# Designing a minibinder against GrdX

The target is the GrdX protein from Clostridia.

Target sequence: MKNIRCLTNNPMVIDRGLPFVDAMPGSSVVELFRAVRKEIMGGYRLITHPLTGSMGPDRNPYKSIMLAGIPGKVDPRSLEIIERAIGFAEGFTETEMHSNWDSSTLKDFQLIDMDFIKEYLNGSEEPFL

Starting binder: SYEYALLDAPYQVTAAKVLLKRRIEEAESLEELEKIRKEVEEAERKFQGLVRELGDEEFKRKVEKAIKILFAALKKRTEEVLS

The two are predicted to dock like this:
């Protein structure tokens, strides 16, 4: 894969200081998904699914979304996935705003989200063309 | 739906792995470790059931790796507590 990027609101991922990580600290999940859609419109495609961790009652407020840049046209599969994810996330924004997670639980959510992209965080598993 | 199960099941596996592994590493007694071992065994049964239900090879490998990590952590921490 060429031109790997990560868009994330997860402070544990941001704090790694990696050059391919675009930090969105404090962003909601829906704000993050809208930023990802902009990148997909620019030619990036999804490596990870944006709704992982969003399907249960204890929705993870942290997301780290991996993208790969392939010059050329917009990937229609990625666009379909992110549009569905935005529609889904808009449906539960009020519920997320009323969740009172303590700091220990927020740290657990950060660890879980970071684990989904761990192979990209150490550079040892970088994709080959 | 099947689509949602394929999204939710890997999250459940990762969450169980991350949180149980942390509890294992923080355990200070064999009594705590035995309680956690029972929870790991229950998670294994649940995830093996999902492996059969979903029939997905990537998910199967994710479950096998997670369970191996958890039992290795249990063994390591048990040895540390005993020493």
């Amino acid at each position: 894969m060429k031109n790997i990027r990560c868009l994330t609101n997860n402070p544990m991922v941001i704090d790694r200081g990696l050059p391919f990580v675009d930090a969105m600290p404090g962003s909601s999940v829906v704000e993050l998904f809208r930023a990802v859609r902009k990148e997909i419109m620019g030619g990036y495609r999804l490596i990870t699914h944006p709704l992982t961790g969003s399907m249960g009652p204890d929705r993870n407020p942290y997301k780290s979304i991996m993208l790969a840049g392939i010059p050329g046209k917009v990937d229609p599969r990625s666009l379909e996935i992110i549009e569905r994810a935005i529609g889904f996330a808009e449906g539960f924004t009020e519920t997320e705003m009323h969740s009172n997670w303590d700091s220990s639980t927020l740290k657990d959510f950060q660890l879980i989200d970071m684990d989904f992209i761990k192979e990209y965080l150490n550079g040892s598993e970088e994709p080959f063309l | 739906s099947y689509e949602y199960a394929l999204l939710d099941a890997p999250y459940q596996v990762t969450a169980a792995k991350v949180l149980l592994k942390r509890r294992i590493e923080e355990a200070e007694s064999l009594e705590e470790l035995e309680k956690i071992r029972k929870e790991v065994e229950e998670a294994e049964r649940k995830f093996q059931g999902l492996v059969r239900e979903l029939g997905d090879e990537e998910f199967k490998r994710k479950v096998e790796k997670a369970i191996k990590i958890l039992f290795a952590a249990l063994k390591k921490r048990t040895e540390e507590v005993l020493s």

All structures and binding effects here are computed, not measured.

## The first helix and the target's Asp115

The first mutant is D8E+T14R. Binder Asp8 grazes target Met55 and Gly56, while binder Thr14 rests on target Asp115 and Phe116. The model suggests no effect on binding, so the starting design stays. Glu8 packs on Met55 and Arg14 forms a salt bridge with Asp115, but repulsion from target Lys118 may offset this.

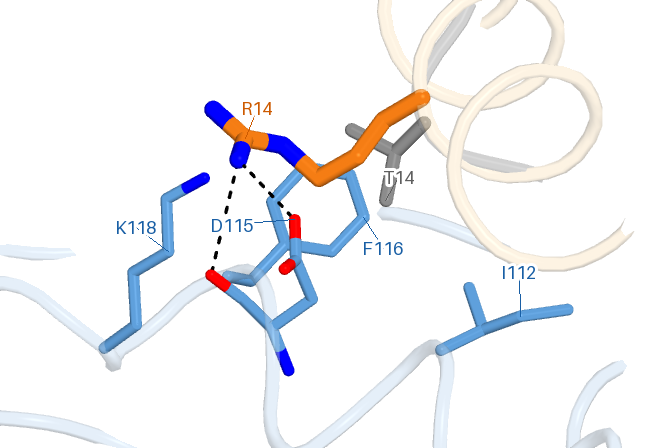
T14R, with the old side chain gray, the new one orange, and target Ile112, Asp115, Phe116 and Lys118 blue. Here and below, any dashes link polar atoms that lie close in one sampled model; the text counts only contacts that most of the models share.

D8V+T14V alters the same residues, and the binder is predicted to hold less tightly. Val14 keeps threonine's partners, but Val8 has no steady contact. Packing of binder Tyr4 on target Met55 and binder Tyr11 on target Thr52 also disappears, perhaps outweighing Tyr11's new hydrogen bond to target Asp58.

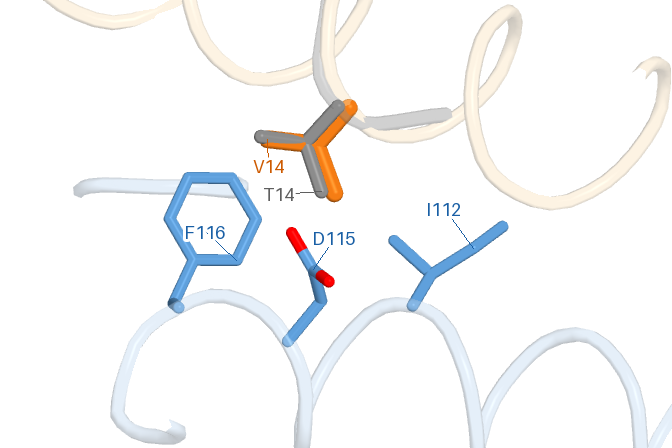
T14V beside target Ile112, Asp115 and Phe116.

D8N+K17R changes binder Asp8 along with Lys17, which pairs with target Asp115 near Lys118. The computed outcome is a decline. Arg17 keeps that arrangement and Asn8 only brushes the target loop around Gly56, leaving no clear explanation.

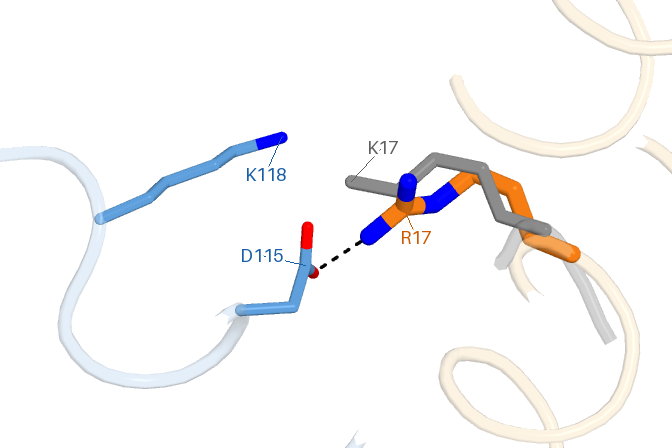
K17R beside target Asp115 and Lys118.

## Around the target's Ile112 and Asp108

A15V replaces a binder alanine lying against target Ile112. The predicted result is a loss relative to the best design so far. Val15 still touches Ile112, but its branched side chain may fit poorly, and valine favors helices less than alanine does.

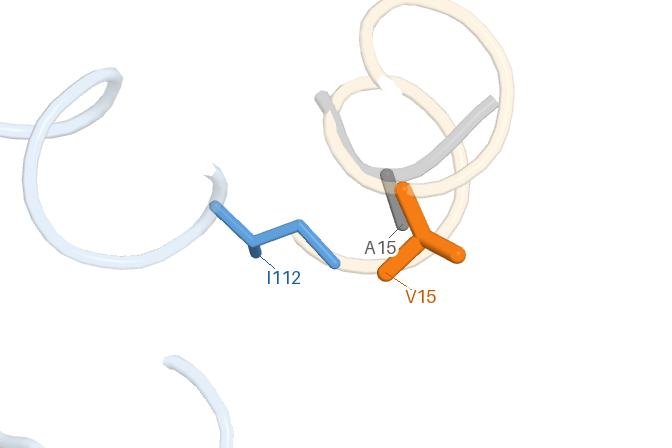
A15V against target Ile112.

In L19K+E44K, binder Leu19 starts out on target Asp108 and Ile112, while Glu44, on the binder's second helix, has no steady contact. The model says binding is likely enhanced, making this the best design so far. Lys19 forms a salt bridge with target Asp58, and binder Lys62 gains one with target Asp115. Lys44 stays out of contact. Lysine plausibly suits these acidic surroundings, though neither substitution is tested alone.

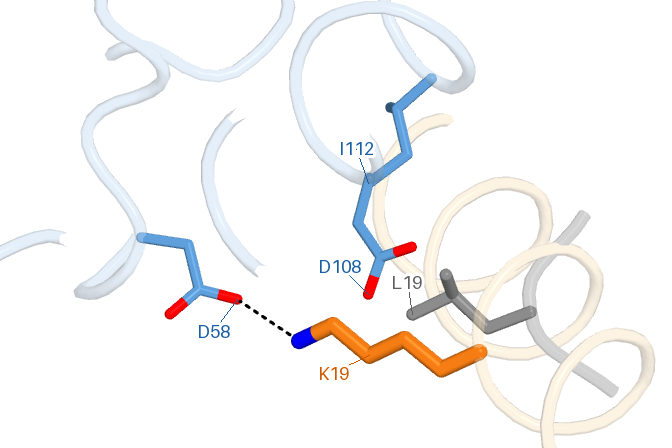
L19K among target Asp58, Asp108 and Ile112.

A15L revisits the binder alanine facing target Ile112. This binder is expected to hold far less tightly. Leu15 reaches Ile112, but binder Tyr11 loses its packing on target Thr52 and hydrogen bond to Asn60. Leucine forms helices readily, so bulk is the likelier problem.

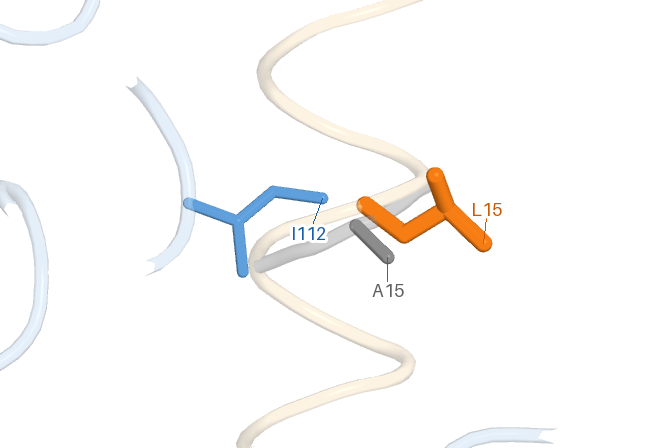
A15L against target Ile112.

## The target's loop and Phe116

D8E+P10N changes binder Asp8, grazing target Met55 and Gly56, and Pro10, resting on target Phe116. The computed outcome is an improvement, and both substitutions are carried forward. Glu8 packs on target Ser54, Asn10 only skims Phe116, and binder Arg22 gains a hydrogen bond to target Ser104's backbone, although the Lys62 bridge is lost. Removing proline may help by restoring a backbone hydrogen bond within the helix.

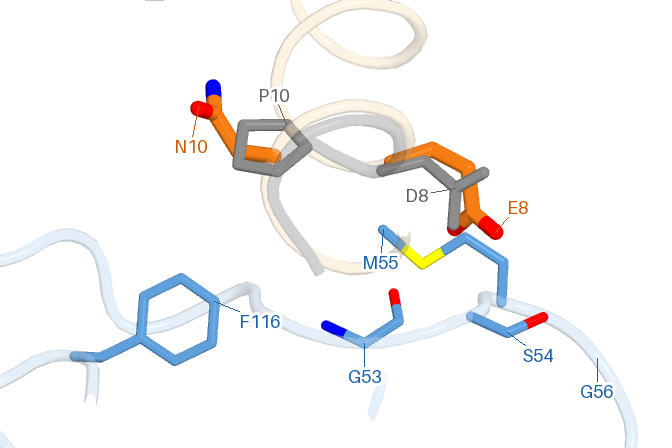
D8E+P10N near target Ser54, Met55, Gly56 and Phe116.

Y4F+Y11F removes the hydroxyls from binder Tyr4, now on target Phe88, and Tyr11, nestled among target Thr52, Gly53, Asn60, Ile112 and Phe116. The prediction is a large loss. Phe4 keeps its partner, whereas Phe11 touches Gly53, Ser54 and Ile112 but leaves Thr52, Asn60 and Phe116. Tyr11's hydroxyl may position the ring, though the two effects are not separated.

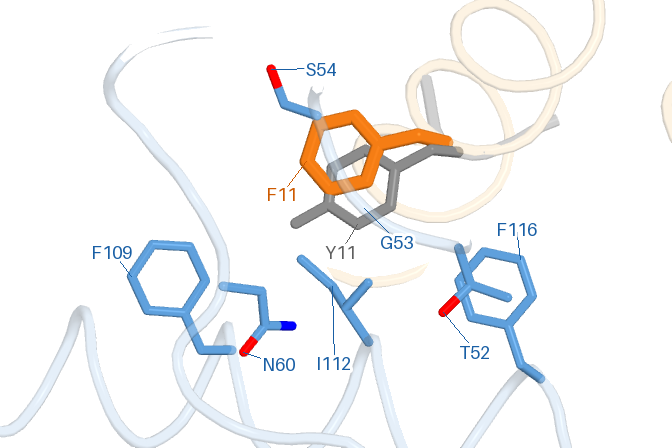
Y11F among target Thr52, Gly53, Ser54, Asn60, Ile112 and Phe116.

## Along the binding helix

A15M+K17L replaces binder Ala15, on target Ile112, and Lys17, paired with target Asp115. According to the model, binding likely drops sharply. The binder shifts, neither new residue makes steady contact, and binder Arg22 leaves target Ser104 and Lys107. Crowding and the missing salt bridge could both contribute.

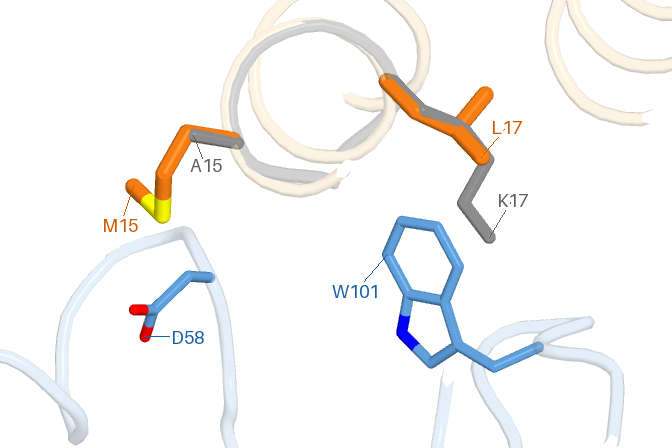
A15M+K17L near target Asp58 and Trp101, with the old binder laid onto the new pose.

L7V+T14L changes binder Leu7, on target His49, and Thr14, on target Asp115 and Phe116. This binder is predicted to grip much more weakly. Leu14 adds contact with target Ile112, but the shorter Val7 loses His49 and only grazes the nearby loop. Lost reach at position 7 is one possible cause.

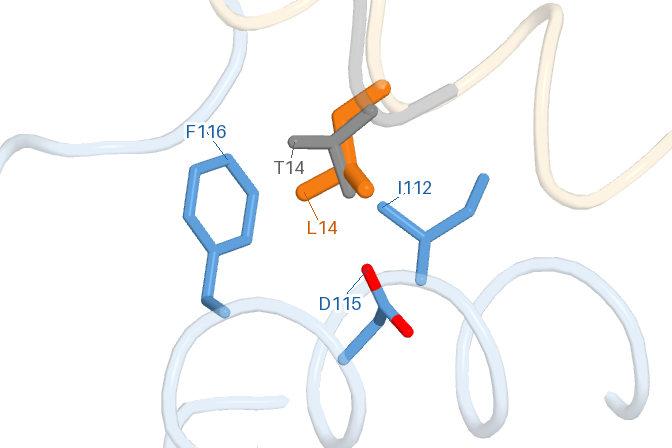
T14L beside target Ile112, Asp115 and Phe116.

Next comes Y4V+R22Q. Binder Tyr4 rests on target Phe88, while Arg22 hydrogen-bonds to target Ser104, lies along Lys107 and pairs with Asp108. The computed outcome is a steep decline. Val4 has no steady partner and Gln22 merely brushes target Asp108 and Leu111, suggesting that both ends of the interface lose their hold.

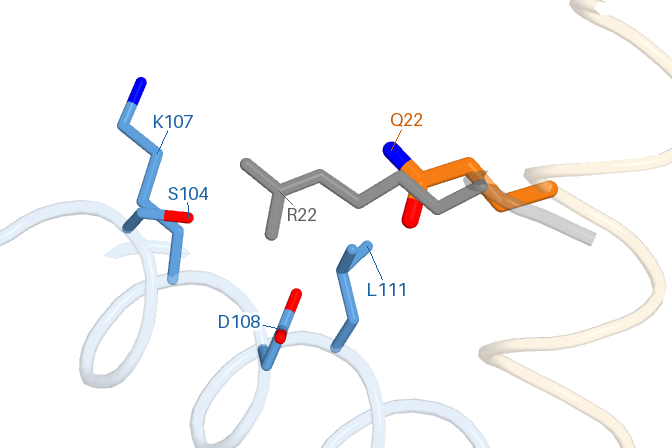
R22Q near target Ser104, Lys107, Asp108 and Leu111.

For A15L+K17W, the contacts at stake are binder Ala15 with target Ile112 and binder Lys17 with target Asp115. The predicted result is a large loss. The binder cannot be placed reliably. Leu15 was already costly alone, and tryptophan cannot supply lysine's salt bridge.

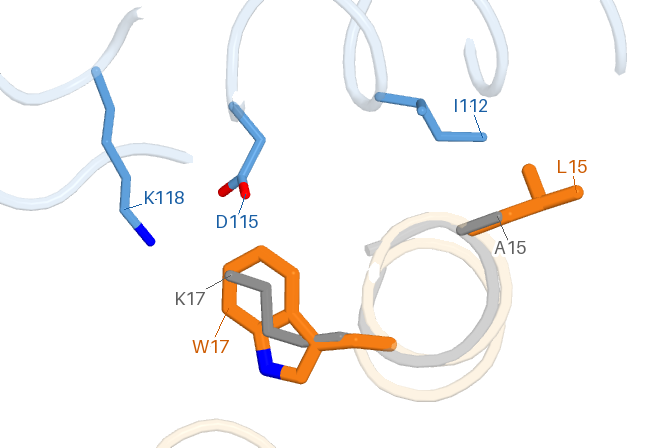
A15L+K17W laid onto the earlier pose, near target Ile112, Asp115 and Lys118.

V18P replaces a binder valine packed against target Leu111 and Ile112. The model indicates greatly diminished binding. No dependable pose emerges, probably because proline disrupts the helix where it meets this hydrophobic patch.

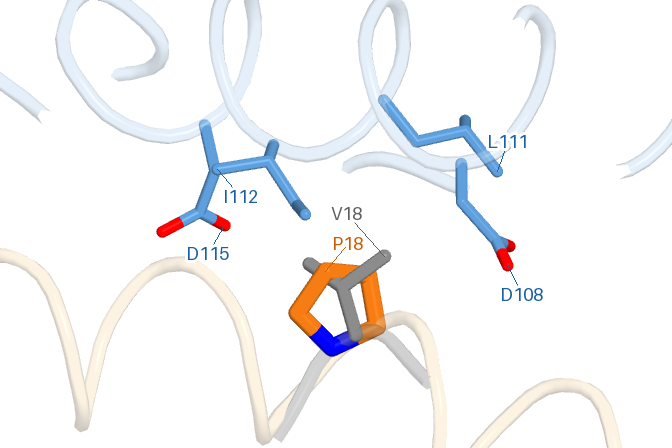
V18P laid onto the earlier pose, near target Asp108, Leu111, Ile112 and Asp115.

L7K+A15G alters binder Leu7, on target His49, and Ala15, on target Ile112. This binder is expected to hold far less tightly. Its placement is uncertain. Lysine brings charge to a packing site, while glycine removes a methyl group and loosens the helix, so either could be responsible.

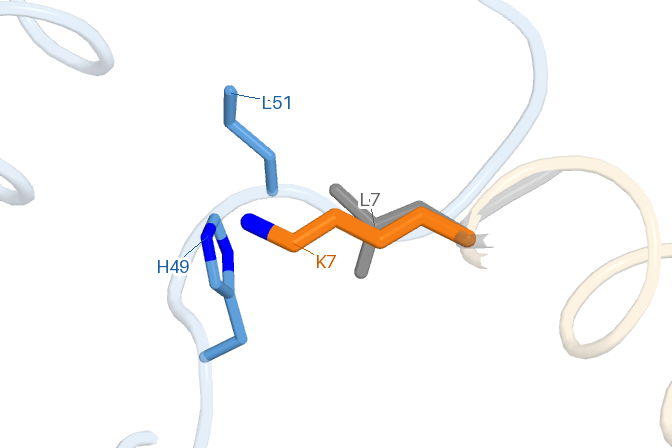
L7K laid onto the earlier pose, near target His49 and Leu51.

## The edges of the interface

N10F+R22W changes binder Asn10, skimming target Phe116, and Arg22, engaged with target Ser104, Lys107 and Asp108. The computed outcome is a steep decline. The binder shifts, Phe10 still only skims Phe116, and Trp22 finds no steady partner. Losing arginine's polar contacts is a plausible cause.

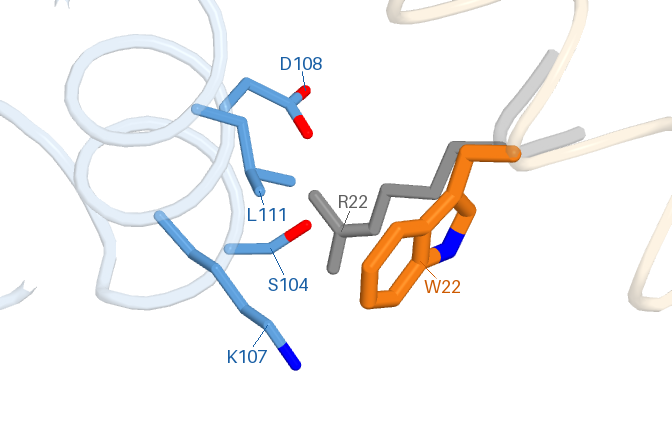
R22W near target Ser104, Lys107, Asp108 and Leu111.

A15P+K21R replaces binder Ala15, on target Ile112, and Lys21, which grazes target Leu129. The prediction is a large loss against the best design so far. The model finds no reliable arrangement. A mid-helix proline is a likelier culprit than the conservative exchange of lysine for arginine.

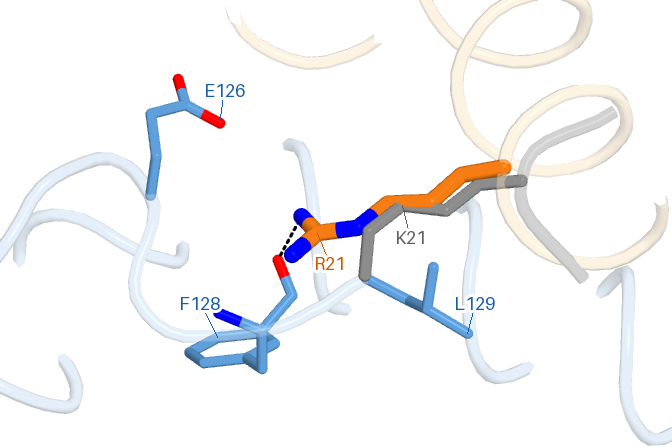
K21R near target Glu126, Phe128 and Leu129.

## The target's loop from His49 to Gly56

In L7A+E8M, the outgoing binder residues are Leu7, on target His49, and Glu8, on target Ser54. From what the model says, binding likely falls sharply. Ala7 makes no steady contact, Met8 only brushes target Met55 and Gly56, and binder Tyr11 loses target Thr52. The helix seems less well seated against the loop.

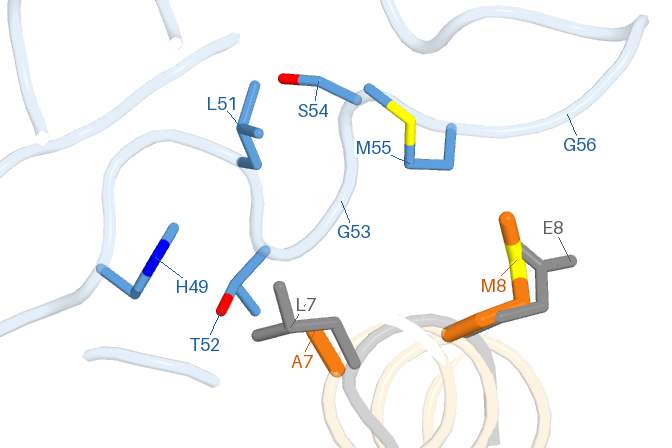
L7A+E8M beside the target loop from His49 to Gly56.

E8D returns binder Glu8, on target Ser54, to the original aspartate. This binder is predicted to hold more tightly, and the substitution is kept. Asp8 packs on target Met55, and the shorter acid may fit this loop better. This also points to P10N as the helpful half of D8E+P10N.

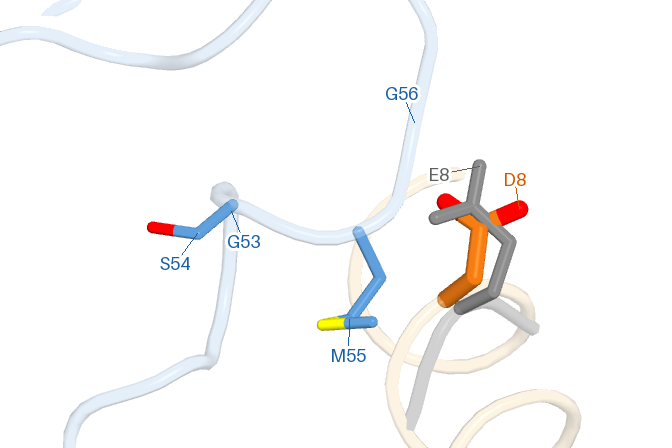
E8D beside target Gly53, Ser54, Met55 and Gly56.

## What GrdX wants from a binder

The best design overall carries P10N+L19K+E44K and is predicted to bind far better than the starting design.

Final binder: SYEYALLDANYQVTAAKVKLKRRIEEAESLEELEKIRKEVEEAKRKFQGLVRELGDEEFKRKVEKAIKILFAALKKRTEEVLS

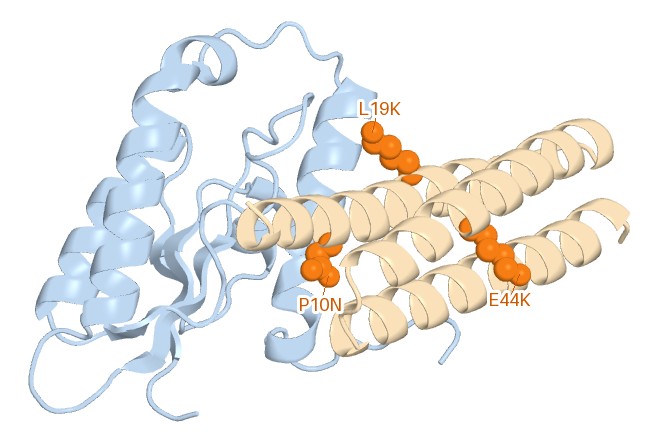
The final complex, with the target pale blue, the binder pale orange and side chains that differ from the start as orange spheres.

The predictions favor an unbroken first helix with close hydrophobic packing and well-placed charges. Near its beginning, binder Tyr4 and Leu7 provide large side chains to cover target His49, Leu51, Met55 and Phe88, and aspartate is preferred over glutamate at position 8. Binder Tyr11 fits between the target's loop and Phe116, hydrogen-bonding to Asn60.

In the middle, binder Thr14 and Val18 pack against the target helix from Leu111 to Phe116. The clearest preference is for a small alanine at binder position 15, against target Ile112.

Positive side chains suit the target's acids: binder Lys17 pairs with Asp115, Lys19 lies against Asp108, and Arg22 bridges to Asp108 while hydrogen-bonding to Ser104. Extra positive charge near target Lys118 brings no evident gain.

The predictions argue against proline within this helix and bulk at position 15. They also disfavor shortening binder residues 4 and 7, removing Tyr11's hydroxyl, or neutralizing residues 17 and 22, although that evidence comes from paired substitutions.